Redesigning a minibinder against an SRCR domain-containing protein

The target is an SRCR domain-containing protein from Thermoleophilia, possibly a single domain of it.

Target sequence: MPRKVTTLALLGALALAAPAAAPAADTGAGPEAIASKSCSLAGKTRSLGPTYTTSLSVRNTSCRSGRRLVRGWNACRRANGGADGRCRSRVLGYRCSESRSNVIRTQFDARVSCRKGSRRINHRYTQFT

Starting binder: DTEMDRDFDRALRRFFARNGAAELARQGADPKNIGRLTPEQQEELRQLFATRARLREAERRAA

A model of the two together, with the target as the first chain:
């Protein structure tokens, strides 16, 4: 059976009617603007036992702010129960919600969604307990 | 990543200490259960290995 190794073929509907003046849309998202993007991770932390941040993304703020929020979130969790602790306060002015999954006696996964006005910071982590 | 391997090995040892040794003590009267994991324990072990696979994949993508 032939599989559909189908080239989506950028058929060339390249119309070329594209406004020539908009060649690099990323130019608008360059040094002056930070839109939604995936970030390098905050790294591992051991103050709660091993905590692995597995994704971090931000919208309308910087990845540096995202990494600061991850560290603040971890500090808040530690103050509220250690490795299993749940943060229920704002962190750096962000209101956050956390959902946990794959919870077993040795680890859990978590997703954290944070907002502050139009700014969004989302991260996921795995916590060994 | 050697550090992640150590973290996983520690978690695995804790899993067996909690489930293996304690399970044997709890199951001492039923020999057909000695050395066996319950379905719940098997699922926990599966999740622990799945976690390792996810963390390794995340580290590969970050490299």
């Amino acid at each position: 059976m032939p599989r559909k190794v189908t080239t989506l073929a950028l058929l060339g509907a390249l119309a070329l009617a594209a406004p020539a003046a908009a060649p690099a849309a990323d130019t608008g998202a360059g040094p002056e603007a930070i839109a939604s993007k995936s970030c390098s991770l905050a790294g591992k932390t051991r103050s709660l036992g091993p905590t692995y941040t597995t994704s971090l993304s931000v919208r309308n703020t910087s990845c540096r702010s995202g990494r600061r929020l991850v560290r603040g979130w971890n500090a808040c969790r530690r103050a509220n129960g250690g490795a299993d602790g749940r943060c229920r306060s704002r962190v750096l002015g962000y209101r956050c919600s956390e959902s946990r999954s794959n919870v077993i006696r040795t680890q859990f996964d978590a997703r954290v969604s944070c907002r502050k006005g139009s700014r969004r910071i989302n991260h996921r982590y795995t916590q060994f307990t | 990543d050697t550090e992640m391997d150590r973290d996983f090995d520690r978690a695995l040892r804790r899993f067996f200490a909690r489930n293996g040794a304690a399970e044997l003590a709890r199951q001492g009267a039923d020999p057909k259960n000695i050395g066996r994991l319950t379905p719940e324990q098997q699922e926990e072990l599966r999740q622990l290995f799945a976690t390792r696979a996810r963390l390794r994949e995340a580290e590969r993508r970050a490299a």

All structures and binding outcomes here are computed predictions, not assay results.

The first variant is E44D, in the binder's fourth helix, where Glu44 packs against the target's Ile104. When you put E44D into the binder, predicted affinity falls. Asp44 still meets Ile104, but far away the binder's Glu3 loses its salt bridge to target Lys44, and its Asp7 trades target Pro50 for Phe128. The shorter side chain may alter how the binder sits. The starting design remains the current lead.

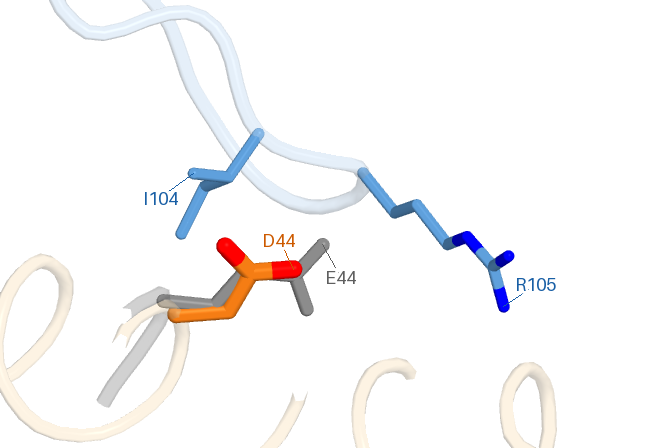
E44D beside target Ile104 and Arg105, with the old side chain gray, the new one orange and target residues blue. The close-ups each come from a single predicted structure, whose polar contacts are dashed; the text follows the consensus of the predictions, so the two can differ.

Next comes E3Q/D7A/L48F. In the first helix, Glu3 forms salt bridges with target Lys44 and Arg46, while Asp7 pairs with Arg46, packs on Pro50 and hydrogen-bonds to Tyr52. Leu48, in the fourth helix, only grazes the target. The combination makes for a far worse binder in the prediction and is dropped. It cannot be placed reliably on the target. Removing two acids from a basic patch is a plausible cause, though Phe48 may contribute.

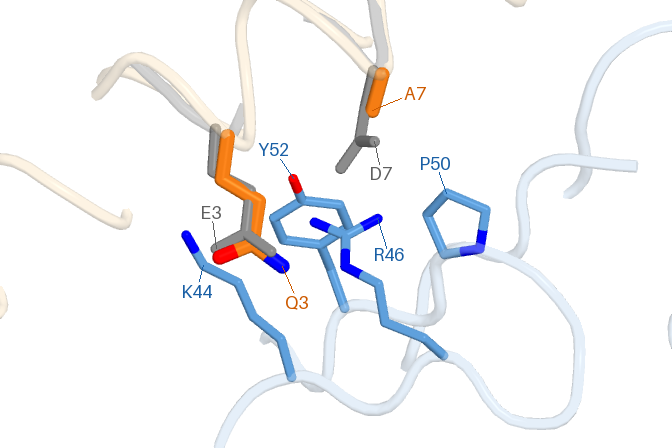
E3Q and D7A laid onto the earlier pose, near target Lys44, Arg46, Pro50 and Tyr52.

R18K changes a first-helix arginine that hydrogen-bonds to the backbone of target Arg105. What it produces is weaker predicted binding, so Arg18 stays. Lys18 rests against Arg105 without that bond, perhaps keeping the cost of a like charge with less in return. The binder's Glu3 again loses its bridge to target Lys44.

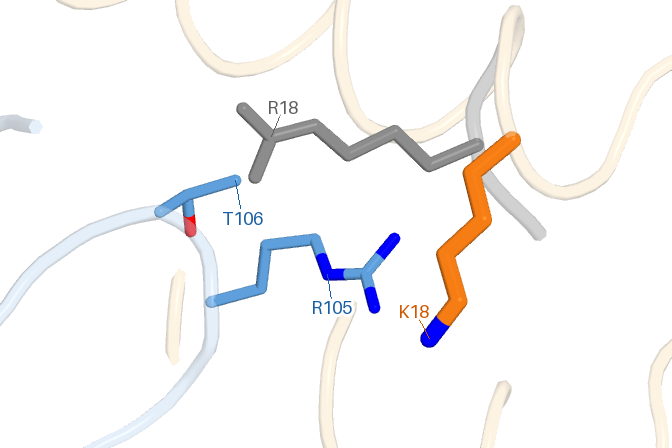
R18K beside target Arg105 and Thr106.

Q47I replaces a fourth-helix glutamine that brushes target Asn102, Ile104 and Gln107. With this substitution, computed affinity rises, and the variant becomes the current lead. Ile47 packs against Ile104, and a branched hydrocarbon probably covers that nonpolar side chain better than an amide does.

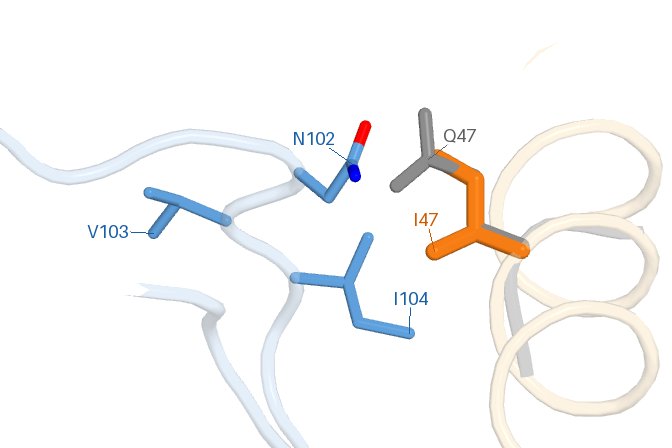
Q47I beside target Asn102, Val103 and Ile104.

E3T/D7E/E59F alters both acids that pair with target Arg46, along with Glu59, a fourth-helix residue now just within reach of target Tyr52. It makes for a far worse modelled binder and is discarded. Thr3 only skims Tyr52, Glu7 lies against target Phe128, and Phe59 packs on target Thr45 and Tyr52. The salt bridges from positions 3 and 7 are gone, as is Asp7's hydrogen bond to Tyr52. This suggests that charge alone is not enough at position 7, although the substitution is not tested singly.

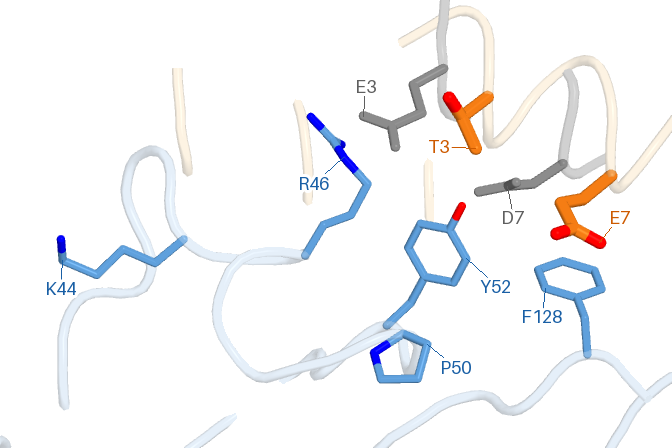
D7E and E3T with target Lys44, Arg46, Pro50, Tyr52 and Phe128.

In R10Y/R14F/E44H, the first helix gives up Arg10, which lies near the like-charged target Arg46, and Arg14, which hydrogen-bonds to the backbone of target Thr129. Glu44, on target Ile104, changes too. The result is weaker predicted binding, and the current lead stands. Tyr10 finds no lasting partner, Phe14 packs on target Arg105 and Thr106, and His44 stays on Ile104. Losing the backbone bond and an acid may outweigh any relief from repulsion.

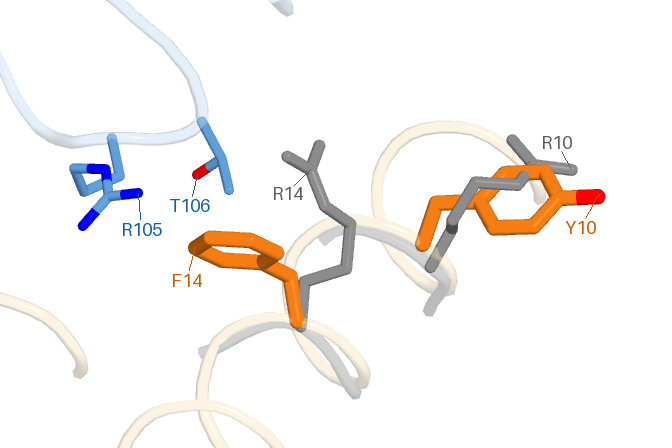
R14F and R10Y near target Arg105 and Thr106, with the old binder laid onto the new pose.

T2S/E3P/R14I combines a change at Thr2, in the opening loop and clear of the target, with changes to Glu3 and Arg14, which hold the target's basic patch and Thr129 respectively. When you put these into the binder, predicted affinity falls sharply, and none is kept. The binder docks differently, with Ser2 still free, Pro3 grazing target Arg105 and Ile14 on target Asn102. Removing two polar anchors together may leave the original orientation too little support.

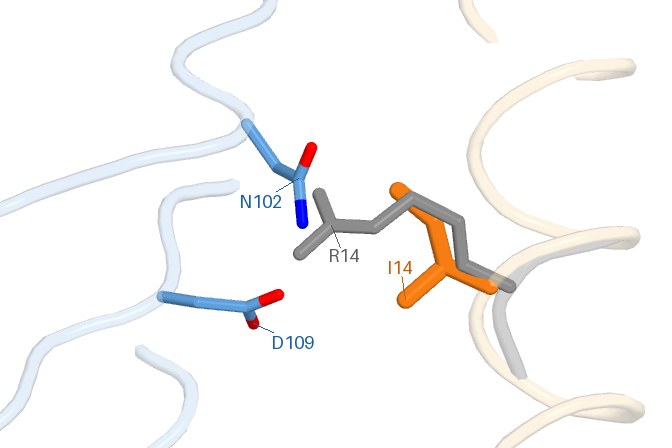
R14I with target Asn102 and Asp109, the old binder laid onto the new pose.

R18F returns to Arg18, which in the current lead packs on target Arg105 and bonds to its backbone. The substitution makes for a better predicted binder and is carried forward. Phe18 lies against both Arg105 and Thr106, and the binder's Leu48 now packs on target Gln107. An aromatic face can cover an arginine without repelling it, which may explain why phenylalanine does better here than either basic residue.

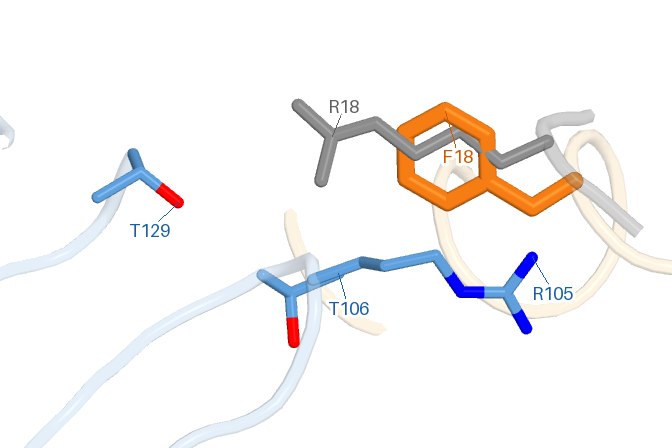
R18F with target Arg105, Thr106 and Thr129.

R54N changes the fourth-helix arginine that forms a salt bridge with target Asp109. What it produces is essentially unaltered binding in the model, and Arg54 is retained. Asn54 makes no persistent contact, so the bridge seems to add little, as is common for ion pairs that compete with water.

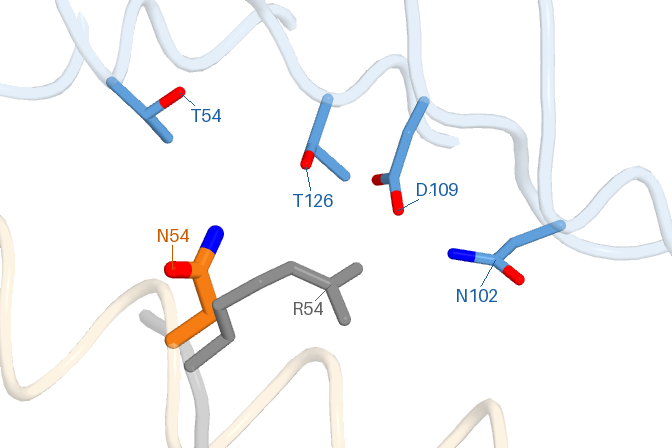
R54N with target Thr54, Asn102, Asp109 and Thr126.

A21L/I47Q/L48I involves Ala21, a loop residue with no regular contact, Ile47, packed on target Asn102 and Ile104, and Leu48, packed on target Gln107. With all three in the binder, predicted affinity roughly holds, and the current lead is unchanged. Leu21 stays free, while Gln47 and Ile48 both meet Ile104. The binder's Arg10 and Arg14 gain hydrogen bonds, and its Glu3 and Asp7 lose some contacts. Ile48 may compensate for the return to glutamine, but the effects cannot be separated.

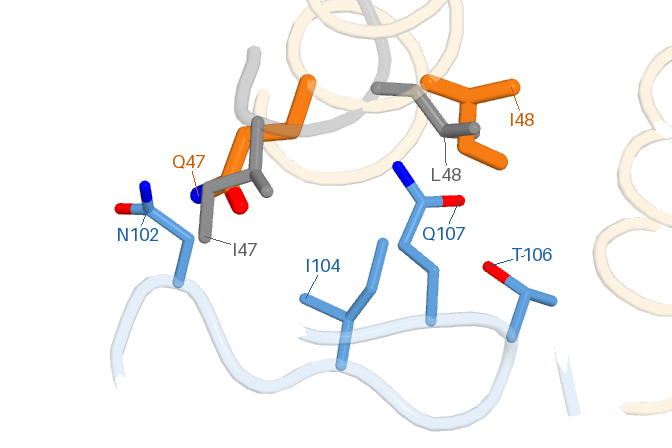
I47Q and L48I with target Asn102, Ile104, Thr106 and Gln107.

E3P/E43R/L48I replaces Glu3, bridged to target Lys44 and Arg46, Glu43, a fourth-helix residue without a steady partner, and Leu48, on target Gln107. The set makes for a better computed binder and becomes the current lead. Pro3 only grazes the basic patch and target Tyr52, Arg43 brushes target Ile104, and Ile48 packs against it. Proline is often tolerated at the start of a helix, and fuller coverage of Ile104 may help, but no single substitution can take the credit. Glu3's salt bridges are evidently dispensable in this setting.

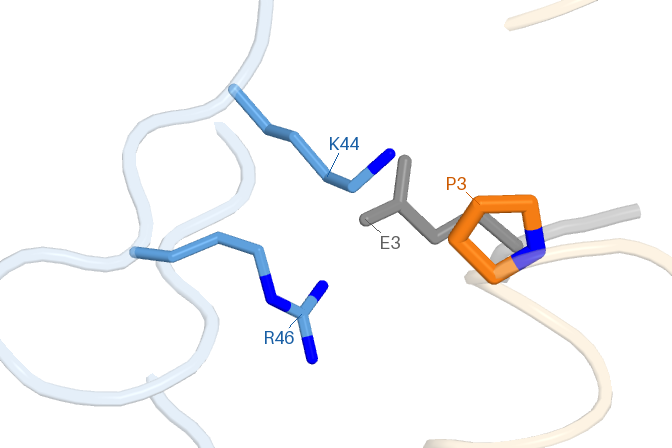
E3P beside target Lys44 and Arg46.

R14K/F18W/I48S changes three residues in contact with the target: Arg14 on Thr106 and the Thr129 backbone, Phe18 on Arg105 and Thr106, and Ile48 on Ile104. The outcome is weaker predicted binding, and the variant is set aside. Lys14 keeps the backbone bond, but neither it nor Trp18 packs on Thr106, and Ser48 hardly reaches Ile104. The binder's Asn19 and Glu44 also lose their hydrogen bond and salt bridge to Arg105. A looser grip along this whole target loop is the likely cause.

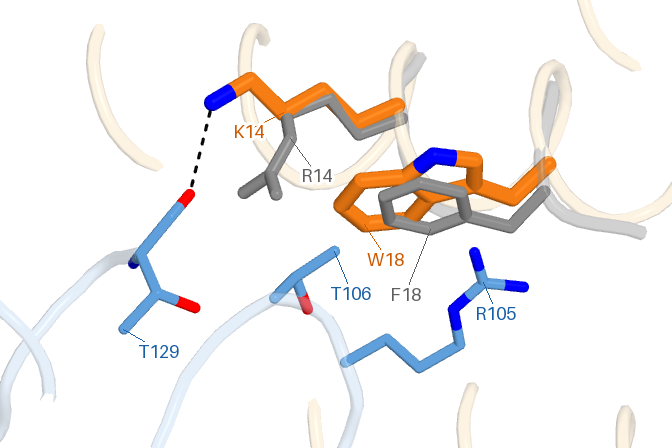
R14K and F18W with target Arg105, Thr106 and Thr129.

R54K puts a different base in place of the arginine paired with target Asp109. When you make this substitution, modelled affinity holds about level, and Arg54 stays. Lys54 preserves the salt bridge and adds a hydrogen bond to target Thr126. Taken with R54N, this suggests that polar contacts from this position matter little.

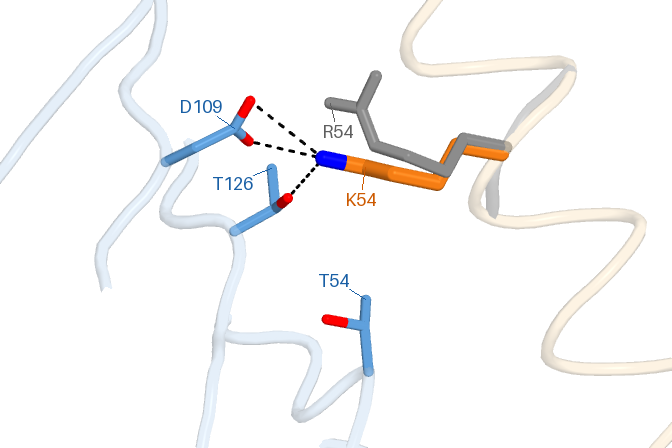
R54K with target Thr54, Asp109 and Thr126.

D30T alters a binder loop residue that has no stable contact with the target. It makes for a practically unchanged binder in the prediction and is not adopted. Thr30 is equally uninvolved, which probably explains the result.

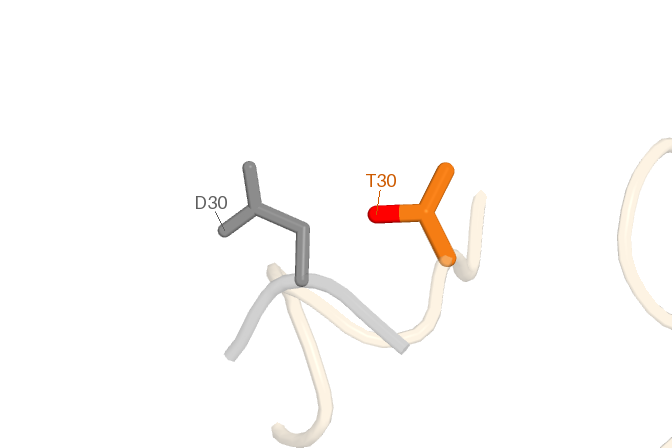
D30T, with the old binder laid onto the new pose and no target residue close enough to draw.

I48F replaces the isoleucine packed against target Ile104. What it produces is weaker computed binding, so Ile48 remains. Despite its size, Phe48 only skims Ile104, Thr106 and Gln107. The binder's Thr51 loses its hydrogen bond to Gln107, and its Arg14 comes off Thr106. The rigid ring may fit poorly and hold its neighbors away from the target.

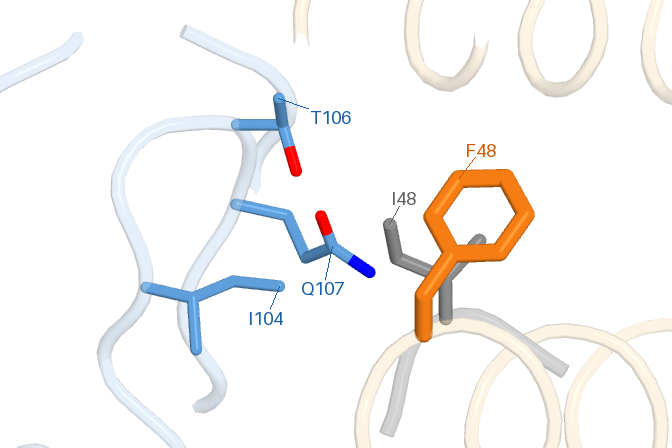
I48F with target Ile104, Thr106 and Gln107.

M4L changes a first-helix methionine that rests on target Tyr52. With leucine there, predicted affinity stays about the same, and Met4 is kept. Leu4 packs on the same ring, so either nonpolar side chain appears to serve.

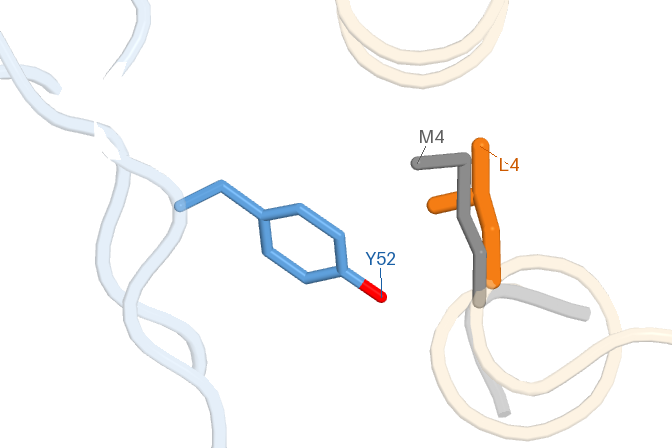
M4L beside target Tyr52, with the old binder laid onto the new pose.

A11V enlarges a first-helix alanine packed against target Phe128. It makes for a largely unchanged predicted binder and is not carried forward. Val11 keeps that contact and also reaches target Thr106. The extra packing may be offset by valine's lower preference for helices.

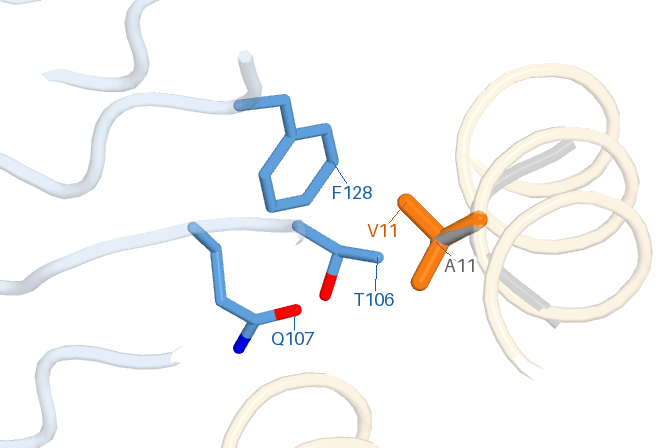
A11V with target Thr106, Gln107 and Phe128, the old binder laid onto the new pose.

The best design overall carries E3P/R18F/E43R/Q47I/L48I. It is predicted to bind far better than the starting design, with a confidently modelled interface.

Final binder: DTPMDRDFDRALRRFFAFNGAAELARQGADPKNIGRLTPEQQRELRIIFATRARLREAERRAA

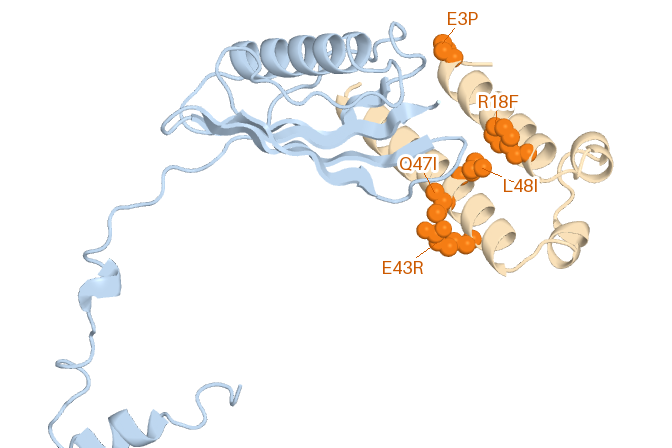
The final complex, with the target pale blue, the binder pale orange and side chains that differ from the start as orange spheres.

The predictions favor a binder that covers the target loop from Ile104 to Thr106. Phenylalanine at binder position 18 and isoleucine at 47 have the clearest support, since each improves predicted binding on its own. Position 48 suits a branched aliphatic side chain, and Glu44 and Asn19 supply polar partners for target Arg105. The binder's Met4, Ala11 and Leu55 make nonpolar contacts across target Tyr52 and Phe128, with leucine tolerated at 4 and valine at 11, while its Thr51 hydrogen-bonds to target Gln107.

The predictions also favor keeping the binder's Asp7 against target Arg46 and Tyr52, and its Arg14 against Thr129, although both were changed only in combinations. Positions 30 and 54 accept the substitutions tried, and position 3 need not be acidic. The choices to avoid are lysine at 18, aspartate at 44, phenylalanine at 48, and removing several of the first helix's polar anchors at once.